Researcher: How can an antibody cover a largely nonpolar helical patch while also satisfying an acidic side chain and exposed backbone at its edges? That is the problem at this site on a bacterial STAS domain-containing protein.

Target sequence: MLRITVMSQTKEEVVLKVEGRVSGADVELLEQEGTRYLRDAGRLTLDLTGVRFIDEAGLALLQRWSGERLTLRGGSPFVCALLAAHGLLSHEGGPHGG

Starting antibody Fv: VH: EVHLQQSGPELVKPGASVKMSCKTSGYTFTSGAMHWMKQSHGKSLEWIGGILIELGSTTYNQKFKVRATLTVGRSSSTAYMDLRSLTSEDSAVYYCVRIEITEEGESGVWGAGTTVTVSS VL: DIVLTQSPGSLTVSLGQRATISCRASESVNYYGVNLLHWYQQKPGQSPKLLIYRASNLAFGIPARFNGSGSGTDFALTINPVEADDVATYFCQQLYKVPFTFGGGTKLEIK

Here is the predicted structure of the unmutated complex.
């Protein structure tokens, strides 16, 4: 079960807290919600502290959002290992975020 | 038990391409990635790139991105690396590495390597 | 690119003694408390084998005499006691920033 909470929203940045599992059909929900907020903001920050699992579809979504517009923060050691396997463990200076 | 079987050695001329394979046998949890590594004789390892087996999503070392392409054949449980425009500097052993990541820990299975020799 | 500098380049110890291998990163590899640094063992003619993941966790089947420590930019692999089976080259690897990079290696020998 995936839960998304808006922690802050400005013209420059939206911070979403993500909780539960980013997998299966819930990846599409995360994409829809994040895209909606990104229409008005320059950056999307995902707080992953409450994420228990991310599947390959979730990792691919984060890669598509990566670069100038995505910042990741937090996460369990297990989630960090999943992110690392796909090269997503950079905060603002990551391979895609420049 | 997971095993990686890599394709046999390649002897090629400069300018050629090679496509090497890495077949997975045995059951494995698929939350990890398949990585490709280069090791020149007597030297350390270089990471070429990684691919998520189920979806084919890739991440590359920019040093190799122009000349390397990672793909998967999901029905055959085989990952591939196509390396193009070879020079003598590409003579090396190339490993595939399957990484398994669980809440209990991480493990990695390495293939035995594919030796590529580029002779002028 | 993050550069990993291993020291020493080679190390000779007696059986039963302690060996310590250092790995220093040019930038921190810490992500919110998680240090993305692995240690590998490579015996001559063989593929590398994972020993330690995320700085301090023993990989499955690795004896407790292997120990990883450190954080941020400074890491160490300790082998205590050293056994004959430990003759190998040891590499650190960071997974914090693409491209993932390796240290130059430390060759361990027994006298």
């Amino acid at each position: 079960m995936l839960r998304i909470t808006v922690m802050s929203q400005t013209k420059e940045e939206v911070v979403l807290k993500v909780e539960g599992r980013v997998s299966g059909a819930d990846v599409e929900l995360l994409e829809q919600e994040g895209t909606r907020y990104l229409r008005d903001a320059g950056r999307l920050t995902l707080d992953l502290t409450g994420v228990r699992f991310i599947d390959e579809a979730g990792l691919a979504l984060l890669q598509r959002w990566s670069g100038e517009r995505l910042t990741l923060r937090g996460g369990s050691p297990f989630v960090c290992a999943l992110l690392a396997a796909h090269g997503l463990l950079s905060h603002e200076g990551g391979p895609h975020g420049g | 038990e997971v095993h990686l079987q890599q394709s046999g050695p390649e002897l090629v001329k400069p300018g050629a391409s090679v496509k090497m394979s890495c077949k997975t046998s045995g059951y494995t949890f698929t939350s990890g990635a398949m990585h490709w590594m280069k090791q020149s004789h007597g030297k350390s390892l270089e990471w070429i790139g990684g691919i998520l087996i189920e979806l084919g999503s890739t991440t590359y070392n920019q040093k190799f991105k122009v000349r390397a392409t990672l793909t998967v054949g999901r029905s055959s449980s085989t990952a591939y690396m196509d390396l193009r425009s070879l020079t003598s500097e590409d003579s090396a052993v190339y490993y595939c590495v399957r990484i398994e990541i669980t809440e209990e820990g991480e493990s990695g299975v390495w293939g035995a390597g594919t030796t590529v020799t580029v002779s002028s | 690119d993050i550069v990993l500098t291993q020291s020493p380049g080679s190390l000779t110890v007696s059986l039963g003694q302690r060996a310590t291998i250092s790995c220093r990163a040019s930038e921190s590899v810490n992500y919110y408390g998680v240090n993305l640094l692995h240690w590998y063992q490579q015996k001559p003619g063989q593929s590398p084998k994972l020993l330690i993941y995320r700085a301090s966790n023993l990989a499955f089947g690795i004896p407790a005499r292997f120990n990883g420590s450190g954080s941020g930019t400074d890491f160490a692999l300790t082998i205590n006691p050293v056994e004959a089976d430990d003759v190998a080259t040891y590499f650190c690897q960071q997974l914090y920033k693409v491209p993932f990079t390796f240290g130059g290696g430390t060759k361990l020998e027994i006298k």

Modeller: Every structure and outcome here is computed, and none rests on a binding measurement. Numbering is sequential along each chain. Binder residues carry HC or LC for the heavy or light chain, and residues without a prefix belong to the target.

Researcher: What does HC L55->V / HC E106->G do to the starting design?

Modeller: Predicted affinity decreases sharply. HC L55 in CDR-H2 lies against target E56 and A57, with a backbone hydrogen bond to E56, while HC E106 only grazes A81. The variant has no reliable pose, so its contacts cannot explain the drop. The start remains the running best.

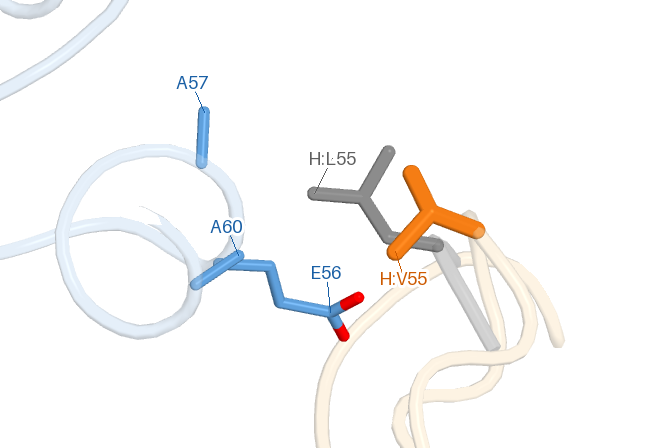
HC L55->V overlaid on the earlier pose near target E56, A57 and A60, with the old side chain gray, the new one orange and target residues blue. The close-ups each come from a single predicted structure, whose polar contacts are dashed; the description keeps to bonds found in a majority of the models.

Researcher: And HC S31->N / HC I101->L / LC L95->Y / LC Y96->I?

Modeller: That design ranks about level with the start and is not kept. HC N31 gains hydrogen bonds to the target backbone at I54 and E56, HC L101 keeps the F78, A81 and L82 contacts, and LC Y95 reaches A81 and A84. LC I96 stays peripheral. Losses elsewhere, including the bond from LC Y31 to G74, may offset the gains.

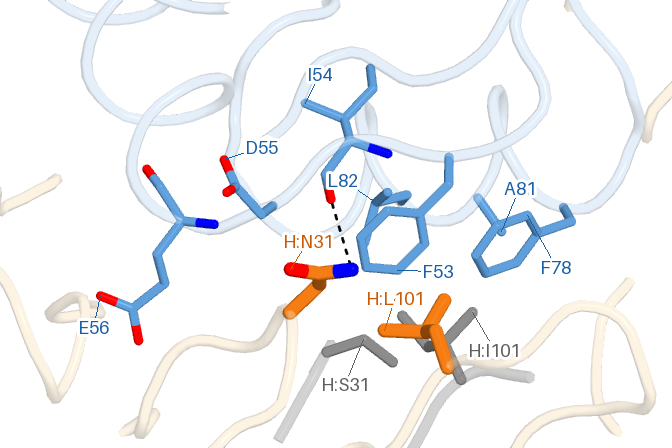
HC I101->L and HC S31->N with target F53, I54, E56, F78, A81 and L82.

Researcher: How does LC Y31->W / LC F100->H fare?

Modeller: It is predicted to improve binding and becomes the running best. In CDR-L1, LC W31 gives up tyrosine's bond to the G74 backbone but reaches L72, retaining R73, C80 and L89. In CDR-L3, LC H100 trades contact with G87 for A85 and a hydrogen bond to the A84 backbone. Either replacement could be responsible.

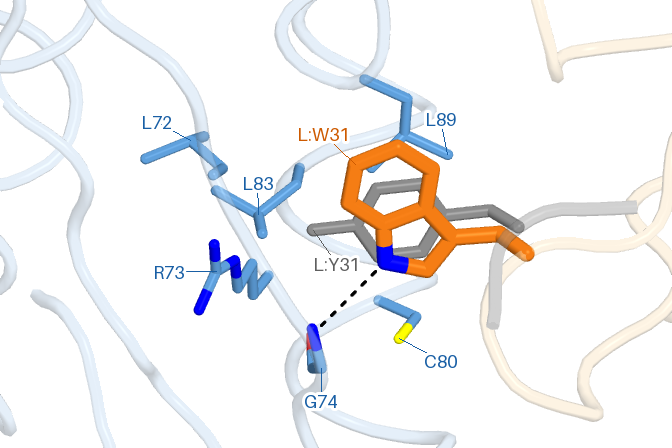
LC Y31->W among target L72, R73, G74, C80 and L89.

Researcher: What about adding HC S31->E / LC L36->F?

Modeller: The design ranks lower, so both are dropped. HC E31, like serine, hardly meets E56. LC F36 adds C80 and A81 to leucine's contacts with A84 and L89, but LC W31 loses R73 and LC V34 loses C80. The ring may disturb its neighbours in this version of the loop.

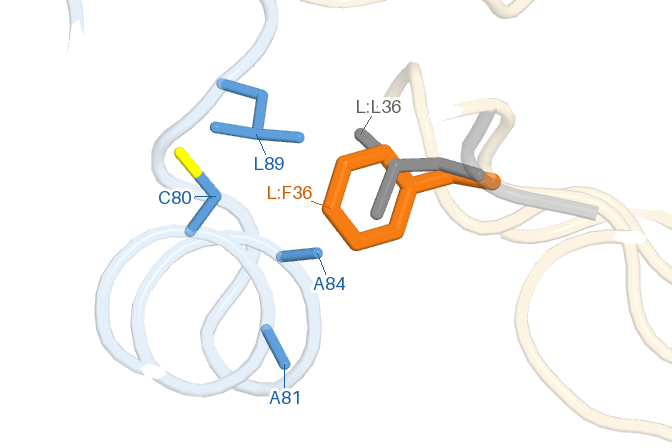
LC L36->F beside target C80, A81, A84 and L89.

Researcher: What happens with HC E54->G / HC L55->H / HC S57->V / LC W31->V?

Modeller: Predicted affinity decreases, and the running best stands. HC G54 and HC H55 preserve the backbone bonds to E56, the histidine adds its own bond, and HC V57 settles against A60 and Q63. However, LC V31 touches only L89, leaving L72, R73 and C80. Losing that aromatic coverage plausibly outweighs the heavy-chain gains.

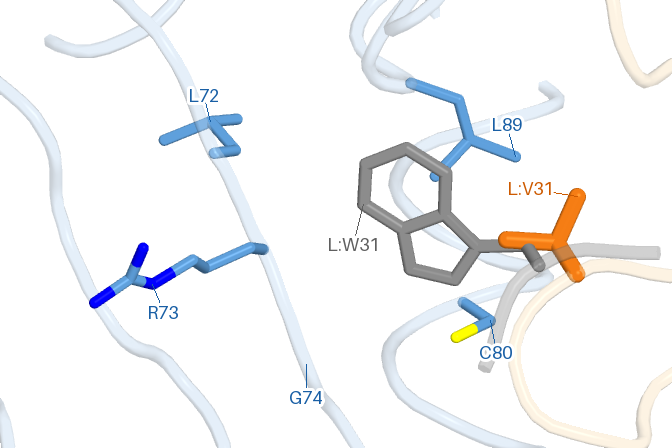
LC W31->V with target L72, R73, C80 and L89.

Researcher: And LC Y32->H / LC L36->Y?

Modeller: This pair is predicted to impair binding greatly and is discarded. LC H32 exchanges tyrosine's packing against R73 and G74 for a hydrogen bond to E92. LC Y36 adds C80, while LC V34 loses both P77 and C80. A new polar contact seems poor compensation for disrupted CDR-L1 packing.

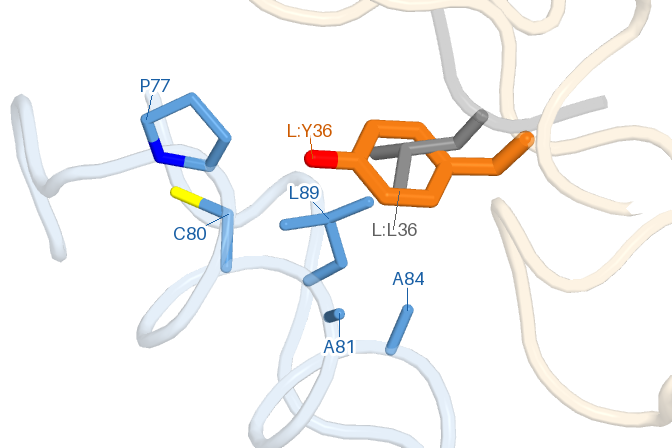
LC L36->Y near target P77, C80, A84 and L89.

Researcher: What comes of HC T30->D / HC S31->E?

Modeller: Predicted affinity is essentially unchanged, and neither is retained. Both CDR-H1 positions only skim E56 before and after, which may be why extra negative charge is tolerated. LC W31 also loses R73 here, so that loss alone need not be costly.

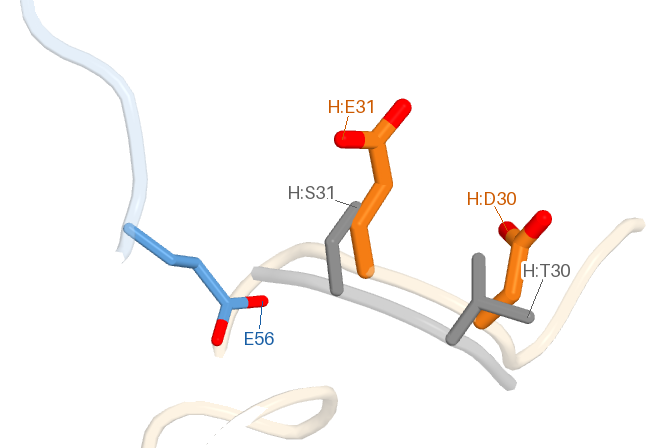
HC T30->D and HC S31->E beside target E56.

Researcher: How about HC A33->V / LC W31->Y?

Modeller: Predicted affinity increases, making this the running best. HC V33 contacts A85 where alanine touches H86. The restored LC Y31 bonds to the backbone of R73 and G74 while its ring covers C80 and L89. Elsewhere, HC H35 takes over A85 contact from LC H100, and LC Y96 gains L89 and a backbone bond with S90. Tyrosine's ring and hydroxyl appear to suit this mixed surface, though its effect is not isolated.

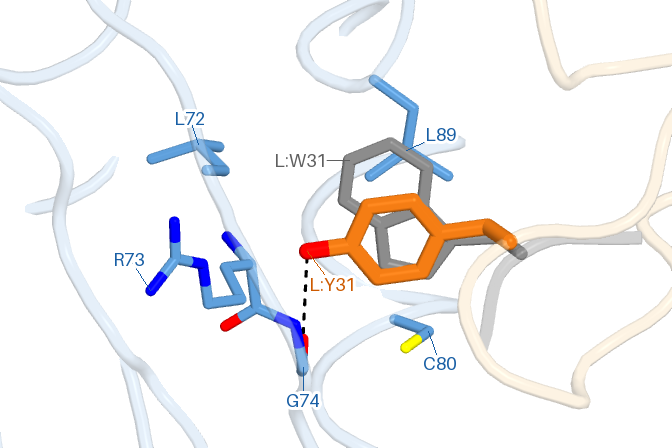
LC W31->Y among target L72, R73, G74, C80 and L89.

Researcher: Where does HC V33->L / HC E54->K / HC G108->Q / LC H100->F rank?

Modeller: About equal to the running best, which stays. HC L33 adds H86, and HC Q108 makes no lasting target contact. HC K54 keeps the bond to E56 despite the charge reversal, presumably because that bond uses the binder's backbone. LC F100 touches A85 but cannot supply histidine's bond to A84.

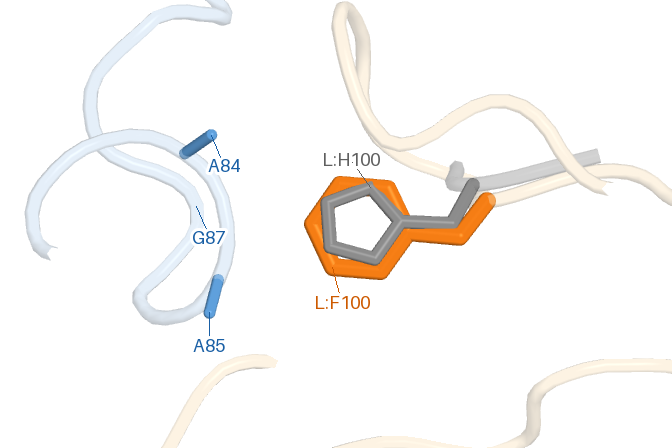
LC H100->F near target A84, A85 and G87.

Researcher: What of HC L52->I / LC Y32->F / LC L36->I / LC L95->F?

Modeller: It ranks far lower and is set aside. HC I52 keeps A60 and H86 and gains Q63, but leaves E56 and L59, and HC E54 loses its backbone bond to E56. LC I36 loses A84, LC F95 reaches A84 and A85, and LC F32 packs as tyrosine does. Isoleucine branches closer to the backbone than leucine, which may fit poorly at either site.

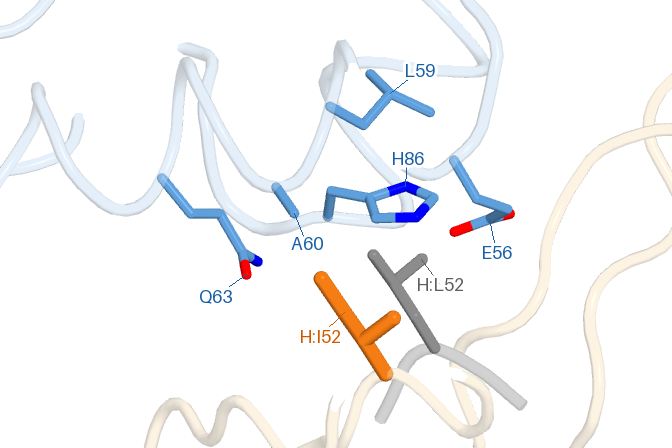
HC L52->I with target E56, L59, A60, Q63 and H86.

Researcher: And LC Y31->W / LC Y96->R?

Modeller: Predicted binding holds steady, and the running best is unchanged. LC W31 exchanges tyrosine's hydrogen bonds for broader packing that includes L72, L83 and G93. LC R96 leaves L89 and bonds to the backbone of S90 and H91. These trades between packing and hydrogen bonding may roughly cancel.

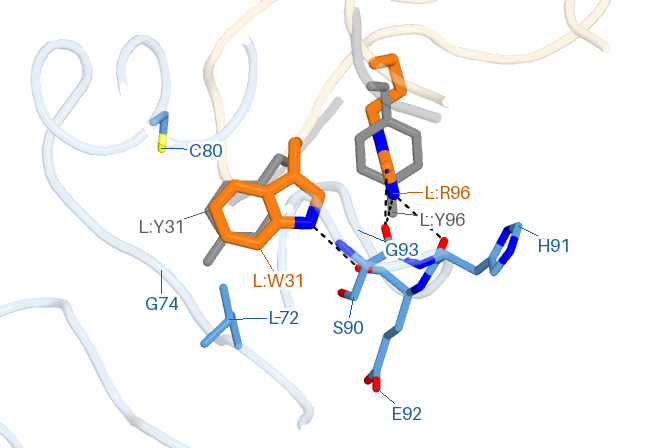
LC Y31->W and LC Y96->R with target L72, G74, C80, S90, H91 and G93.

Researcher: What does HC V33->P / LC Y32->L do?

Modeller: It is predicted to impair binding, so neither carries forward. LC L32 retains G74 but loses R73. HC P33 adds H86, yet neighbouring HC G32 loses its backbone bond to E56, and LC Y31 loses its bond to R73. Proline may constrain the heavy-chain loop, or leucine may cover too little of the target.

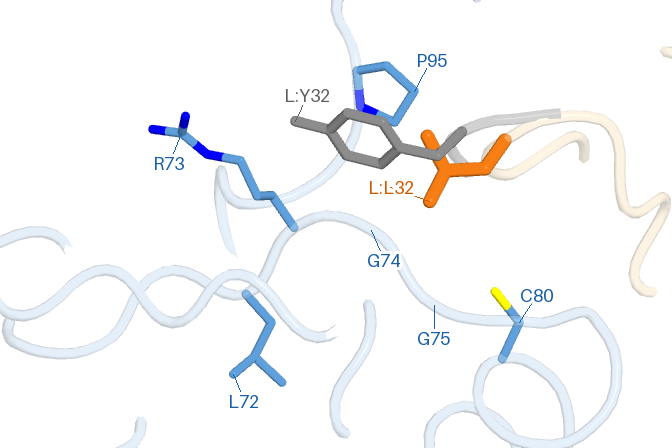
LC Y32->L beside target L72, R73, G74 and G75.

Researcher: How does LC Y31->H / LC V98->I compare?

Modeller: It ranks much the same and is not adopted. LC H31 loses R73 but still bonds to the G74 backbone and touches C80 and L89, so a smaller polar ring seems adequate. LC I98 keeps G87. Several CDR-L3 contacts with S90 disappear without an evident net cost.

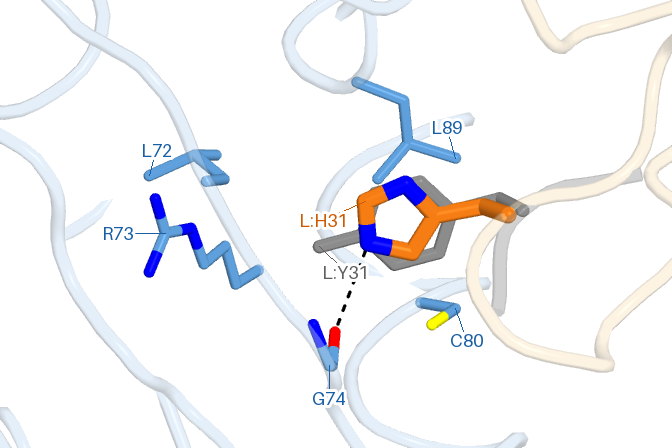
LC Y31->H with target R73, G74, C80 and L89.

Researcher: And HC S31->N / LC Y32->W?

Modeller: Predicted affinity scarcely moves, leaving the running best in place. LC W32 covers R73 and G74 as tyrosine does. HC N31 adds F53, D55 and bonds to the I54 and E56 backbone, while HC G32 loses its bond to E56. The richer contacts again bring no clear advantage.

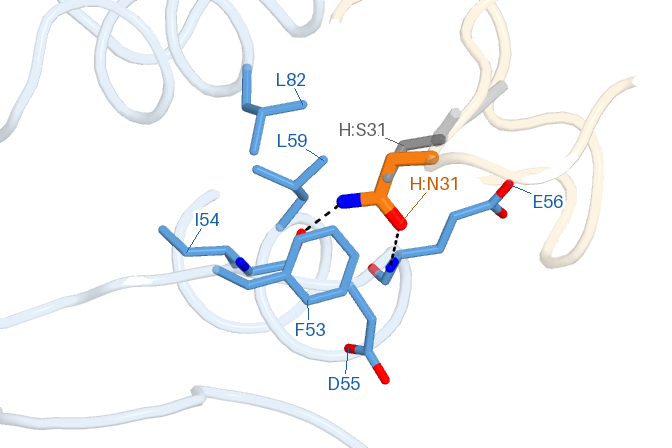
HC S31->N near target F53, I54, D55 and E56.

Researcher: What follows from LC R54->N / LC Y96->E?

Modeller: A large decrease in predicted affinity, so both are rejected. In CDR-L2, the shorter LC N54 nearly loses arginine's contact with P77. LC E96 keeps the backbone bond with S90 but leaves L89. HC G32 and HC V33 also lose their contacts with E56 and A85, suggesting a disturbance across the interface.

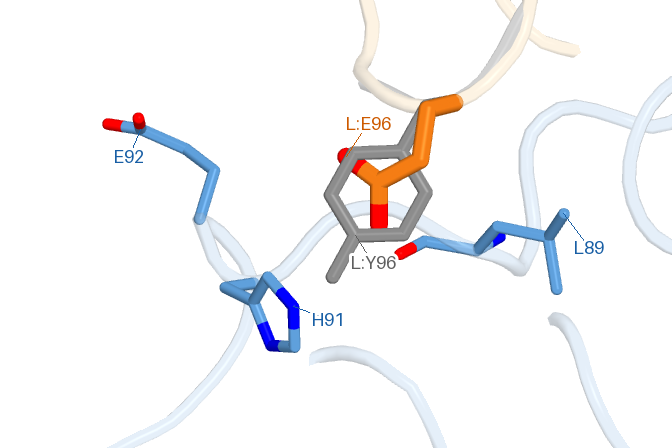
LC Y96->E beside target L89, H91 and E92.

Researcher: What about HC S31->E / HC L55->A / LC L36->F / LC Y96->R?

Modeller: This design ranks higher and becomes the running best. LC F36 extends leucine's footprint to C80 and A81, and LC R96 trades L89 packing for bonds to the S90 and H91 backbone. HC A55 loses A57 but keeps its backbone bond to E56. HC E31 brings a like charge close to E56, which is unlikely to help in itself.

The HC E31 and LC F36 pairing ranks lower in the earlier design containing LC W31. The phenylalanine may fit better alongside LC Y31, which now leaves R73 and reaches S90 and G93, but other positions differ too.

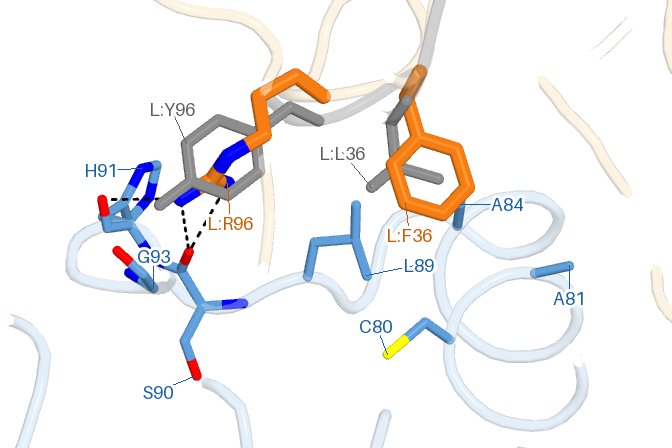
LC L36->F and LC Y96->R with target C80, A81, A84, L89, S90 and H91.

Researcher: And LC F36->V / LC R54->I?

Modeller: The pair is predicted to impair binding severely and is not kept. It removes the ring spanning C80, A81, A84 and L89, along with the arginine resting against A81. Shorter, branched side chains may fail to reach the helix, but no dependable pose shows what they do.

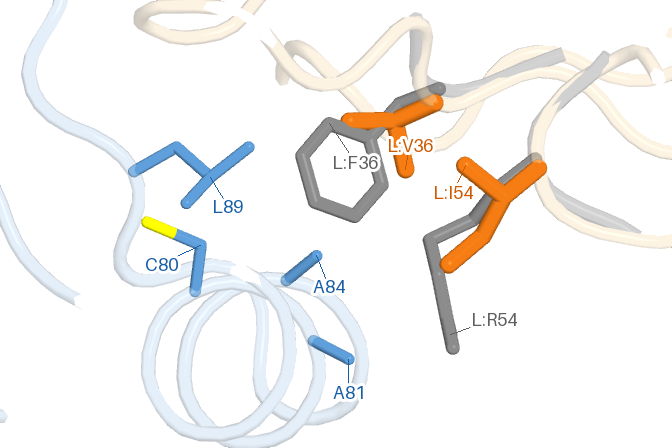
LC F36->V and LC R54->I overlaid on the earlier pose near target C80, A81, A84 and L89.

Researcher: Which design is best overall?

Modeller: The one carrying HC S31->E / HC A33->V / HC L55->A / LC L36->F / LC Y96->R / LC F100->H. It ranks far higher than the start, with a confidently predicted interface.

Its sequence: VH: EVHLQQSGPELVKPGASVKMSCKTSGYTFTEGVMHWMKQSHGKSLEWIGGILIEAGSTTYNQKFKVRATLTVGRSSSTAYMDLRSLTSEDSAVYYCVRIEITEEGESGVWGAGTTVTVSS VL: DIVLTQSPGSLTVSLGQRATISCRASESVNYYGVNFLHWYQQKPGQSPKLLIYRASNLAFGIPARFNGSGSGTDFALTINPVEADDVATYFCQQLRKVPHTFGGGTKLEIK

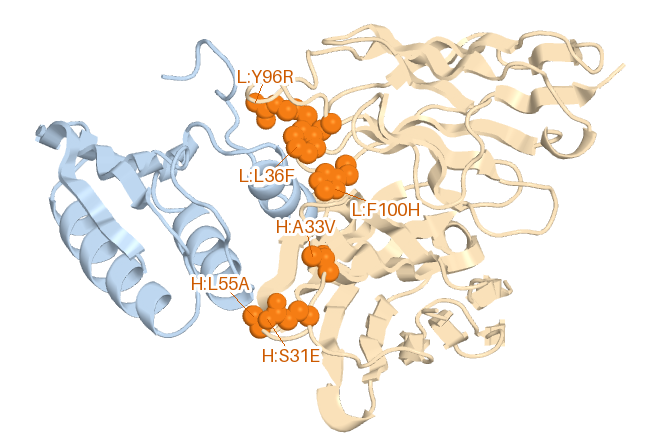
The whole final complex, with the target pale blue, the binder pale orange and side chains that differ from the start as orange spheres.

Researcher: What does this target want from a binder?

Modeller: The predictions favor nonpolar coverage of the helix from P77 to H86, with backbone hydrogen bonds around it. Because replacements come in groups, individual preferences remain inferences.

On the light chain, they favor aromatic rings at LC 31, over C80 and L89, and at LC 32, over R73 and G74. LC 36 suits leucine or, with compatible neighbours, phenylalanine. LC R54 reaches the helix, while LC R96 and LC H100 offer donors to the target backbone, though neither is shown to be essential.

On the heavy chain, they favor leucine at HC 52 between L59 and H86, valine or leucine at HC 33 against A85, and an aliphatic side chain at HC 101 against F78, A81 and L82. Target E56 is held mainly by the backbone of CDR-H1 and CDR-H2, so loop shape appears to matter more there than charge.

The changes to avoid, judging from the lower-ranking designs, are removing the ring at LC 31 or LC 32, shortening LC R54, and placing beta-branched residues at HC 52, HC 55 or LC 36. Proline at HC 33 and the pairing of LC H32 with LC Y36 also deserve caution.